# Study Guide: A Nanobody Against a DUF4365 Domain-Containing Protein

The target is a DUF4365 domain-containing protein from Pseudomonadota; the sequence used may be one domain of it.

Target sequence: MKHLNDFPKRDRNHRIERLAISAFEHFLSDSNDFFIQSKDINDYGVDYQLEITTNGQATNIRLFVQLKGTEQELNNDGSVSISVNRANLNYLLMHPYSFYVCFHAPSDTLKITFADSVIRSYEQSEKNGLSKKL

Starting nanobody, the first template: QVQLQESGGGLVQPGGSLRLSCAASGSNFSILQMGWYRQDPGKGRELVALIKSNGGKVYAGSVKGRFTISRDNAKNTVYLEMSSLKPEDTAVYYCNALLFDEDGILRDFWGQGTQVTVSS

Predicted starting complex, target first:
Amino acid sequence: MKHLNDFPKRDRNHRIERLAISAFEHFLSDSNDFFIQSKDINDYGVDYQLEITTNGQATNIRLFVQLKGTEQELNNDGSVSISVNRANLNYLLMHPYSFYVCFHAPSDTLKITFADSVIRSYEQSEKNGLSKKL
Amino acid sequence: QVQLQESGGGLVQPGGSLRLSCAASGSNFSILQMGWYRQDPGKGRELVALIKSNGGKVYAGSVKGRFTISRDNAKNTVYLEMSSLKPEDTAVYYCNALLFDEDGILRDFWGQGTQVTVSS
């Protein structure tokens, strides 16, 4: 029971999340194509609502993003695998432009896929999610 | 806790100018973007202008060329220089800051609002 009072997992999980947030923030900050409208939109785990800009002008085109981070090894083809919660996917699919973004910490890269491509590439679990290579 | 302090609103004639200021204060935050939204009674807030941490600027089409946003990073303050003001610019203007707090959580803060009235 002594291990239940030790919180090393909390520190590690926060580190990967912070690295993912930092990498994504850097990408958004360096880009002139987006700005952040809101974050933590609902209980379904959507992390960002972005808006597209053109020549410094807002377009009212909104993007919805779920951000993930991982330290797992890349697949043989250079992709990363992510687990996708079915409720989160269903919520994202209600919006025309929705994405999963995964930060792969060992390679310091962001990988992106449309949410609707997750549905099309079915490797489904009945309960809790889908697997998607990015 | 982050707080935003707005100033510079008021009554001005058509064609006139105003400068709005918004200062962010508090402990240990990292600003991703700051800017201005405006709201008519009974309507939602619409973007007016914002400035990103990289210096990139975004304007609503209705104000592009008339309004200029700028930032003083040392003071965590953004300014909105409003010129060629029109009666349709009449609204409550709200400062907004999107930032990472000390725990790395992206948070959204709003000022109390400042009234801008453009009237003959």
């Amino acid at each position: 029971m002594k291990h239940l009072n030790d919180f090393p997992k909390r520190d590690r999980n926060h580190r990967i999340e912070r690295l993912a947030i930092s990498a994504f923030e850097h990408f958004l900050s360096d880009s002139n194509d987006f700005f952040i409208q809101s974050k933590d939109i609902n209980d379904y785990g959507v992390d960002y609502q972005l808006e597209i800009t053109t020549n410094g002008q807002a377009t009212n085109i909104r993007l919805f993003v779920q951000l993930k981070g991982t330290e797992q090894e890349l697949n043989n083809d250079g992709s990363v695998s992510i687990s996708v919660n079915r409720a989160n996917l269903n919520y994202l699919l209600m919006h025309p432009y929705s994405f999963y973004v995964c930060f792969h910490a060992p390679s310091d890269t962001l990988k992106i896929t449309f949410a609707d491509s997750v549905i099309r590439s079915y490797e489904q679990s009945e309960k809790n999610g889908l697997s998607k290579k990015l | 806790q982050v707080q935003l302090q707005e100033s510079g609103g008021g009554l001005v004639q058509p064609g006139g100018s105003l400068r709005l200021s918004c200062a962010a204060s508090g402990s240990n935050f990292s600003i991703l973007q700051m800017g201005w939204y405006r709201q008519d009674p009974g309507k939602g807030r619409e973007l007016v202008a914002l400035i990103k941490s990289n210096g990139g600027k975004v304007y609503a089409g209705s104000v592009k060329g008339r309004f200029t946003i700028s930032r003083d990073n040392a003071k965590n303050t953004v300014y909105l220089e409003m010129s060629s003001l029109k009666p349709e610019d009449t609204a409550v203007y709200y400062c907004n800051a999107l930032l990472f707090d000390e725990d790395g959580i992206l948070r959204d803060f709003w000022g109390q609002g400042t009234q801008v009235t453009v009237s003959s």

Residues are numbered sequentially along each chain. Nobody has made or tested any of these binders: the structures and the binding effects described here are all computed predictions.

## Round 1: D103E

Q: Asp103 sits in the binder's CDR3 loop. Categorise D103E in the starting design: affinity-enhancing, affinity-reducing, or affinity-neutral.

A: Predicted affinity-reducing, so the template keeps Asp103. Glutamate preserves the negative charge but carries it on a longer side chain. The model finds no dependable placement on the target for either version, so no contact explains the drop. The extra length may be what costs, but that is only an inference.

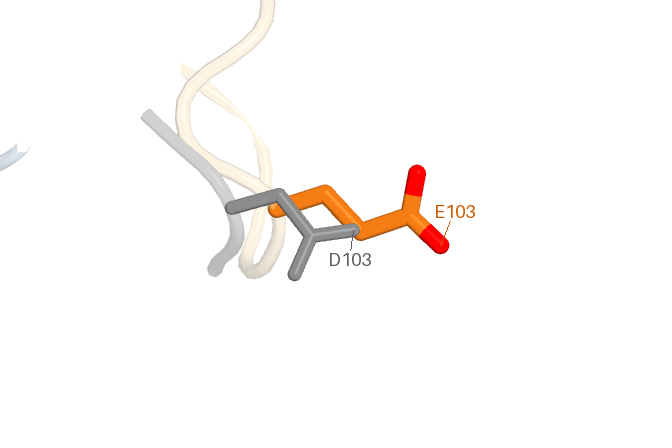
Close-up of D103E, with the old side chain in gray and the new one in orange; no target residue is close enough to be drawn. These views use one predicted model apiece and draw its polar contacts as dashes; the description keeps to bonds found in a majority of the models.

## Round 2: K57I

Q: Lys57 belongs to the binder's CDR2. Could K57I weaken the predicted interaction with the target?

A: Yes, the prediction is that it weakens it, and Lys57 stays. The substitution trades a long, positively charged side chain for a branched, greasy one. Losing the charge may matter, yet neither version is docked reliably enough to show what Lys57 would be touching.

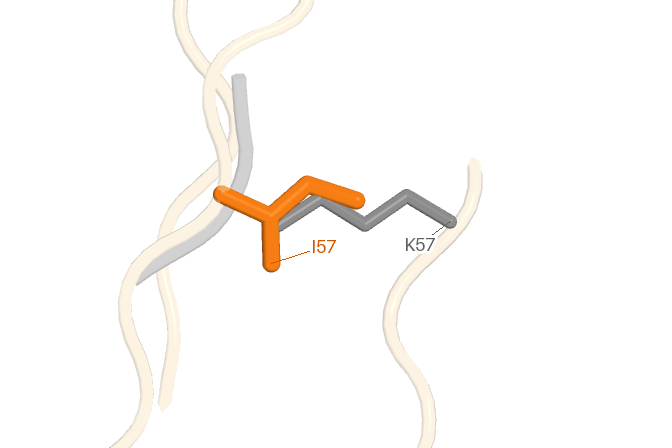
Close-up of K57I; no target residue is close enough to be drawn.

## Round 3: L98F

Q: Leu98 lies early in CDR3. Describe how the L98F variant is predicted to bind the target compared with the template, still the starting design.

A: It is expected to bind more weakly than the template, which therefore keeps Leu98. Both side chains are hydrophobic, but phenylalanine is larger, flat and aromatic. The added bulk may fit poorly. With no trustworthy pose before or after, that remains a guess from size alone.

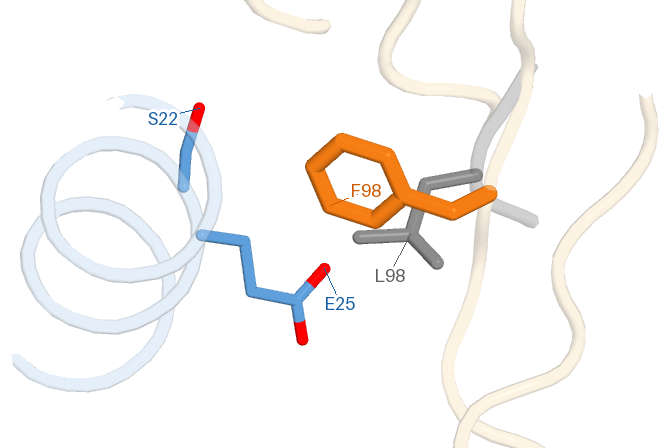
Close-up of L98F, with target residues Ser22 and Glu25 drawn.

## Round 4: L98M

Q: The same CDR3 position now receives a flexible, unbranched side chain. Does L98M favour binding or disfavour it?

A: It disfavours it, by prediction, and Leu98 is retained. Methionine is about as hydrophobic as leucine, so lost greasiness is not an obvious culprit; its greater flexibility might be. The modelled complexes are too uncertain to supply a contact that would settle the matter.

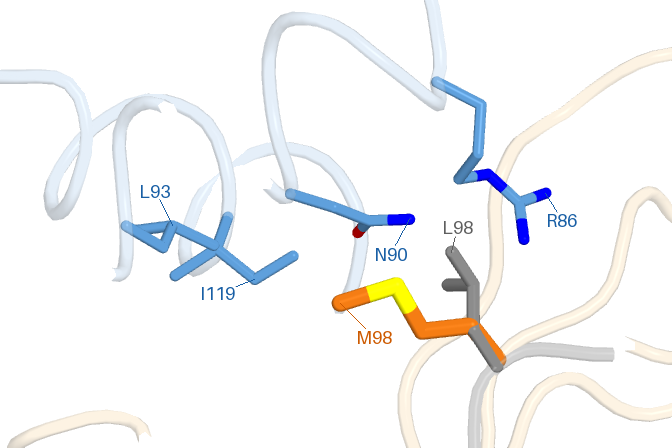
Close-up of L98M, with target residues Arg86, Asn90, Leu93 and Ile119 drawn.

## Round 5: N54L and L106M

Q: Two substitutions arrive together, N54L in CDR2 and L106M in CDR3. Would it be possible for you to tell me how predicted binding shifts, if at all, with this variant?

A: It shifts downward in the prediction, and neither substitution is carried forward. N54L replaces a polar side chain with a hydrophobic one, while L106M keeps a hydrophobic side chain but makes it more flexible. Either change, or both, could be responsible: the pair is not separated here, and no reliable contacts are available for either residue.

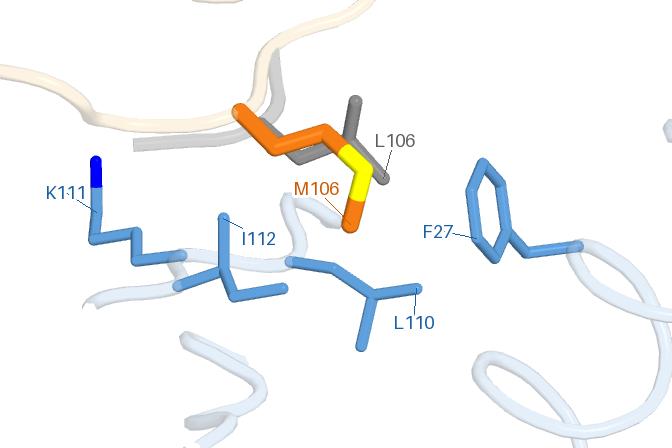
Close-up of L106M, with target residues Phe27, Leu110, Lys111 and Ile112 drawn.

## Round 6: N54Y

Q: Asn54 of CDR2 is now changed on its own, to a large aromatic residue that keeps a polar hydroxyl. Categorise N54Y: affinity-enhancing, affinity-reducing, or affinity-neutral.

A: Affinity-reducing, according to the prediction, so Asn54 remains. Tyrosine is much bulkier than asparagine, and that size may be poorly accommodated. The position of the binder on the target is unsettled in both models, however, so the contacts leave the result unexplained.

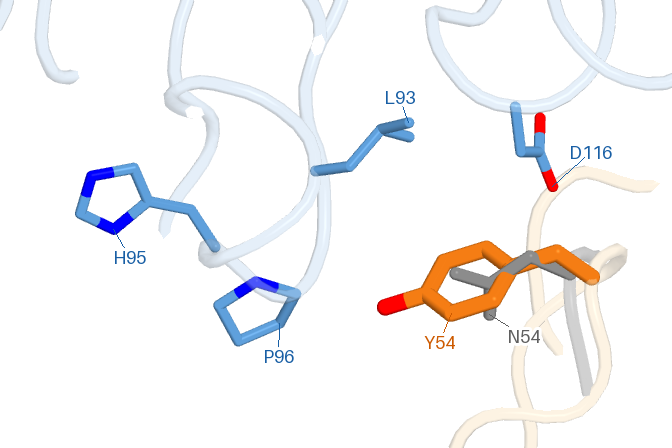
Close-up of N54Y, with target residues Leu93, His95, Pro96 and Asp116 drawn.

## Round 7: L32I

Q: Leu32 is in the binder's CDR1. Could L32I, a swap between two hydrophobic residues of equal size, weaken the predicted interaction?

A: Yes, it probably does, in the model's view, and the template keeps Leu32. Leucine and isoleucine contain the same atoms but branch at different points, so shape is the main thing that changes. Whether shape is the reason cannot be checked, because neither version has a well-defined predicted interface.

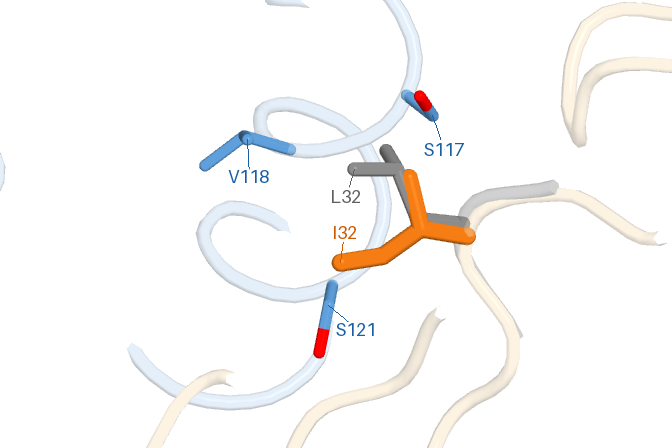
Close-up of L32I, with target residues Ser117, Val118 and Ser121 drawn.

## Round 8: L32Y and D103T

Q: CDR1 and CDR3 change together here, through L32Y and D103T. Describe how the double variant is predicted to bind compared with the starting design, which is still the template.

A: It is predicted to bind more weakly, and both substitutions are dropped. L32Y adds an aromatic ring and a hydroxyl; D103T removes a negative charge. The two effects cannot be told apart in this variant, and the models offer no firm contact at either position.

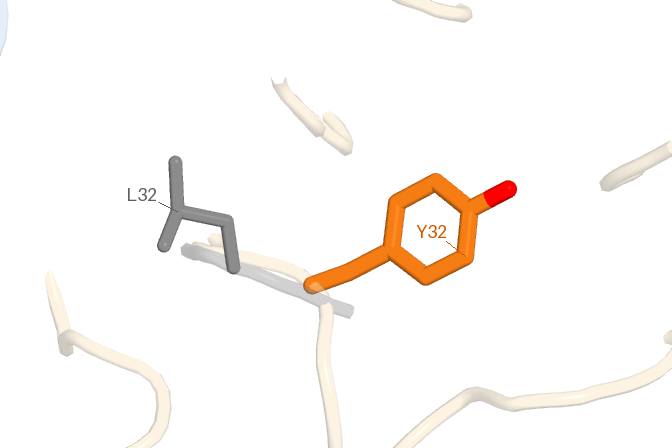
Close-up of L32Y; no target residue is close enough to be drawn.

## Round 9: K52L and L98V

Q: K52L in CDR2 is paired with L98V in CDR3. Do these substitutions together favour binding or disfavour it?

A: They disfavour it, the prediction says, so Lys52 and Leu98 both stay. K52L gives up a positive charge and its hydrogen-bonding ability, whereas L98V merely shortens a hydrophobic side chain. The first is the more drastic chemical change, but blame cannot be assigned from a combined result without a dependable pose.

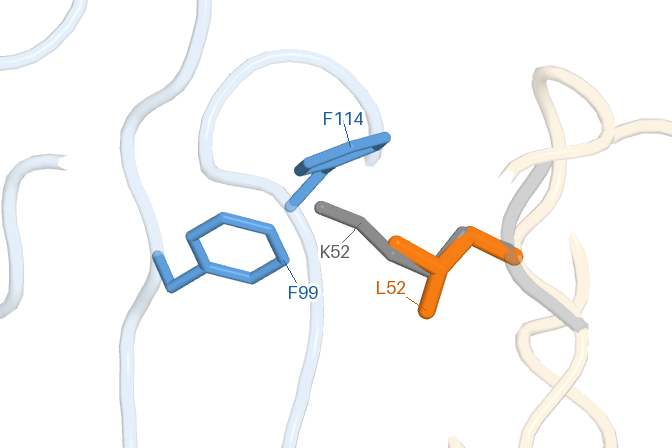
Close-up of K52L, with target residues Phe99 and Phe114 drawn.

## Round 10: L98E

Q: Leu98 is now replaced by a negatively charged residue. Would it be possible for you to tell me how predicted binding shifts, if at all, with L98E?

A: It shifts downward, as computed, and the template is unchanged. Glutamate swaps a hydrophobic side chain for a charged one that prefers water, which may make burial here costly. Once more the interface is not modelled firmly enough to confirm this.

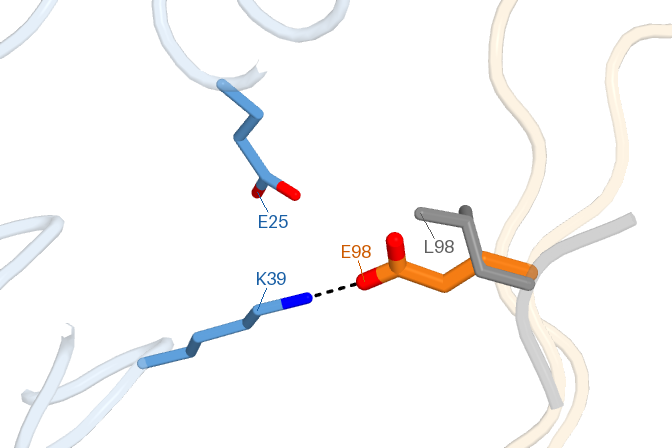
Close-up of L98E, with target residues Glu25 and Lys39 drawn.

## Round 11: S30N and L98T

Q: S30N in CDR1 is combined with L98T in CDR3. Categorise the pair: affinity-enhancing, affinity-reducing, or affinity-neutral.

A: Affinity-enhancing, and by a large predicted margin. Both substitutions enter the template, which now also has a usable predicted pose. In it, the binder's Thr98 lies against the target's Ile36 and hydrogen-bonds to Ser38; threonine, small with both a methyl and a hydroxyl, suits such a mixed spot. Asn30 makes no lasting contact with the target. That points towards Thr98, but the two are never tried apart, so the credit stays shared.

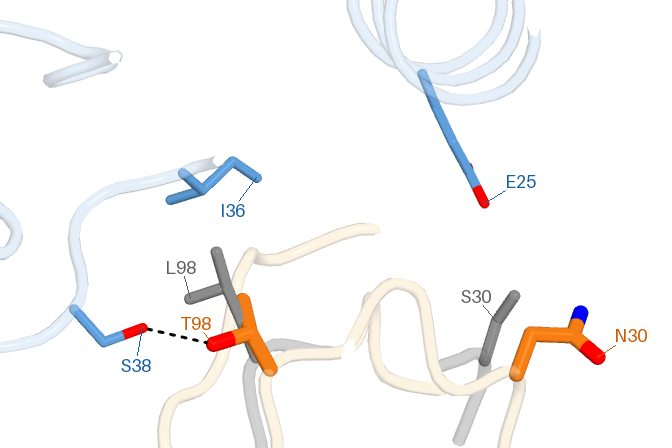
Close-up of S30N and L98T, with target residues Glu25, Ile36 and Ser38 drawn.

## Round 12: L32Y

Q: In the new template, the binder's Leu32 rests against Glu25 on a target helix. Could L32Y, now on its own, weaken the predicted interaction?

A: Yes, and the predicted loss is large; Leu32 stays. The contact with the target's Glu25 can no longer be relied on, because the variant has no well-supported pose. Tyrosine's bulk may not fit where leucine does.

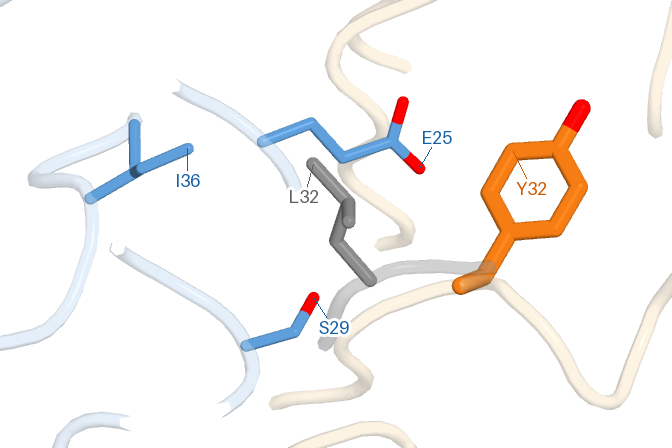
Close-up of L32Y, with target residues Glu25, Ser29 and Ile36 drawn.

## Round 13: L32E and F100Y

Q: L32E in CDR1 joins F100Y in CDR3. In the template, Leu32 touches the target's Glu25, and Phe100 packs against its Ile21, Glu25 and Tyr48. Describe how the double variant is predicted to bind compared with the template.

A: Far more weakly, by prediction, so neither substitution is kept. The packing at both positions loses its dependable model. Glu32 would bring a negative charge towards the target's own negative Glu25, a plausible source of repulsion, but F100Y changes at the same time and its share is unknown.

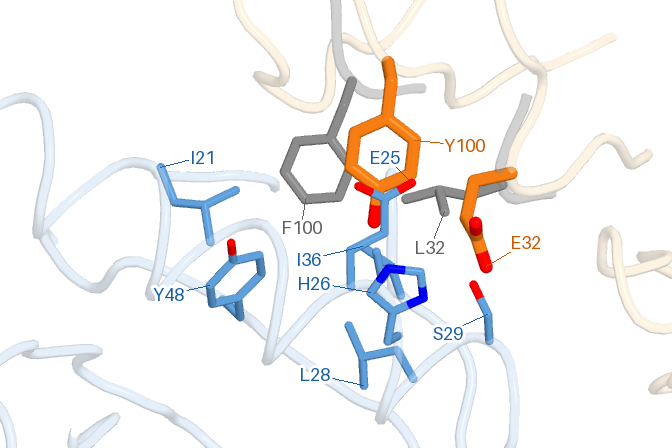
Close-up of L32E and F100Y, with target residues Ile21, Glu25, His26, Leu28, Ser29, Ile36 and Tyr48 drawn.

## Round 14: L32F and D103E

Q: L32F is introduced with D103E. The template's Leu32 packs against the target's Glu25, while the backbone of Asp103 hydrogen-bonds to the target's Arg18. Does the pair favour binding or disfavour it?

A: It strongly disfavours it in the prediction, and the template stands. Neither contact survives in a trustworthy pose. Phenylalanine may be too bulky for leucine's place. Since the Asp103 bond comes from the backbone, swapping its side chain does not remove the bonding group itself, and the separate contributions stay unresolved.

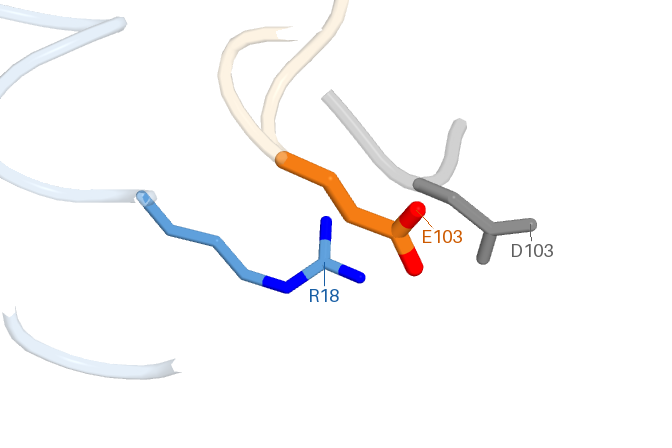
Close-up of D103E, with target residue Arg18 drawn.

## Round 15: L32I

Q: L32I returns, this time on the template carrying Asn30 and Thr98. Would it be possible for you to tell me how predicted binding shifts, if at all?

A: It shifts sharply downward, as modelled, and Leu32 is retained. The contact with the target's Glu25 loses its reliable pose even though hydrophobicity and size barely change. That suggests side-chain shape matters here, though so large an effect from so small a change is not fully explained by one contact.

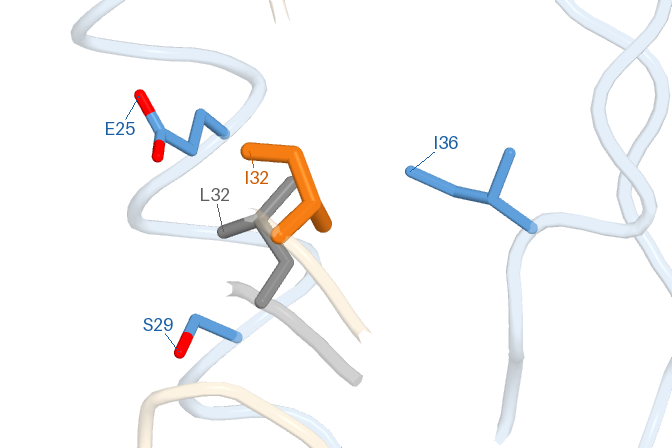
Close-up of L32I, with target residues Glu25, Ser29 and Ile36 drawn.

## Round 16: G56Y

Q: The binder's Gly56, in CDR2, has no side chain and no lasting contact with the target. Categorise G56Y: affinity-enhancing, affinity-reducing, or affinity-neutral.

A: Affinity-enhancing, the prediction says, and Tyr56 joins the template. The new side chain packs against the target's Asn32 and hydrogen-bonds to the backbone of the target's own Gly56. An aromatic ring with a hydroxyl can plausibly do both jobs where glycine can do neither. The pose also shifts, and the binder's Lys52 gains a hydrogen bond to the backbone of the target's Ser29, so the gain may not come from Tyr56 alone.

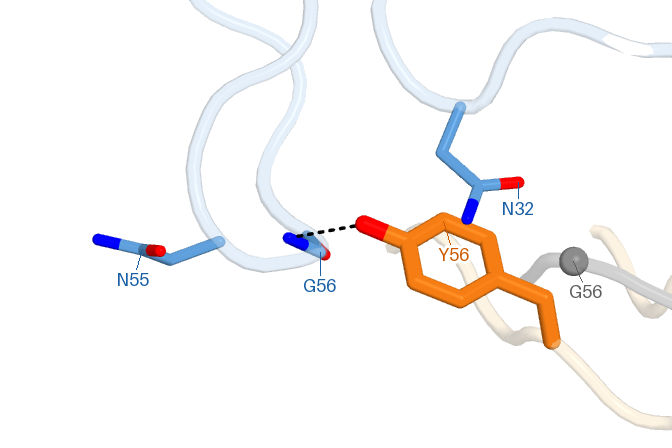
Close-up of G56Y, with target residues Asn32, Asn55 and Gly56 drawn.

## Round 17: L50N

Q: The binder's Leu50, in CDR2, packs against Phe35 on a target strand. Could L50N weaken the predicted interaction?

A: Yes, very markedly in the prediction, so Leu50 stays. Asparagine is polar and a poor partner for the aromatic Phe35, which likely costs the hydrophobic contact. The variant no longer has a pose that can be trusted.

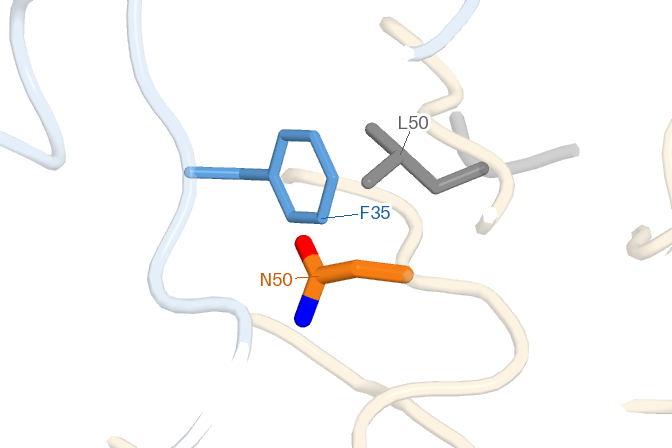
Close-up of L50N, with target residue Phe35 drawn.

## Round 18: F100Y

Q: In the current template, the binder's Phe100 packs against the target's Glu25, His26 and Ser29. Describe how F100Y, now alone, is predicted to bind compared with that template.

A: It is predicted to bind far more weakly, and Phe100 is kept. The only chemical difference is an added hydroxyl, which may be hard to accommodate in a packed contact. The predicted pose is no longer dependable, so the hydroxyl's surroundings cannot be inspected.

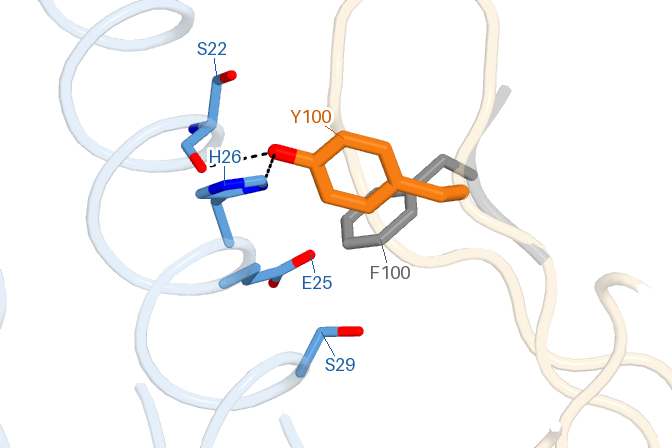
Close-up of F100Y, with target residues Ser22, Glu25, His26 and Ser29 drawn.

## The best design

The overall best is the template left after round 16: the starting nanobody with S30N, L98T and G56Y. It is predicted to bind far better than the start, through an interface modelled with moderate confidence.

Final sequence: QVQLQESGGGLVQPGGSLRLSCAASGSNFNILQMGWYRQDPGKGRELVALIKSNGYKVYAGSVKGRFTISRDNAKNTVYLEMSSLKPEDTAVYYCNATLFDEDGILRDFWGQGTQVTVSS

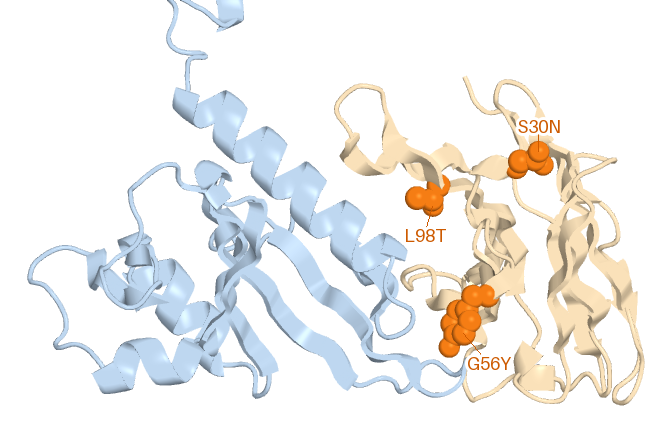
The whole final complex, with the target in pale blue, the binder in pale orange, and the side chains that differ from the start as orange spheres.

## What this target wants from a binder

The predictions favour a hydrophobic patch facing the target's strand. The binder's Leu47 and Leu50 pack on Phe35, and Val58 packs on Thr53 and Ala58. A polar residue at position 50 is best avoided.

Beside that patch, the target's loops call for side chains that can hydrogen-bond. The binder's Lys52 reaches Asn32 and the backbones of Ser29 and Ser31; Lys64 bonds to the backbone of Asn55 and packs on Gln57. Tyr56 adds its packing and hydrogen bond. Tyr59 pairs backbone to backbone with the target's Gly56 and Ala58, so loop shape counts there too.

Against the helix, CDR3 supplies hydrophobic side chains: Phe100 on Glu25, His26 and Ser29, Ile105 on Ile21, and Leu106 on Glu25. The backbones of Gly104 and Leu106 add hydrogen bonds to Ser22, and to Glu25 and Lys39. At position 100, even tyrosine is predicted to be costly.

Some lessons carry more doubt. Leucine is favoured at position 32 over every replacement tried, although its contact with Glu25 is not among the main ones in the final pose. At position 98, phenylalanine, methionine and glutamate each look worse than leucine in the starting design; threonine looks good, but only alongside S30N, and its contacts too are missing from the final pose's main set. The substitutions tried at 54, 57 and 103 are all predicted to hurt, some only in combination, with no contact that firmly explains why.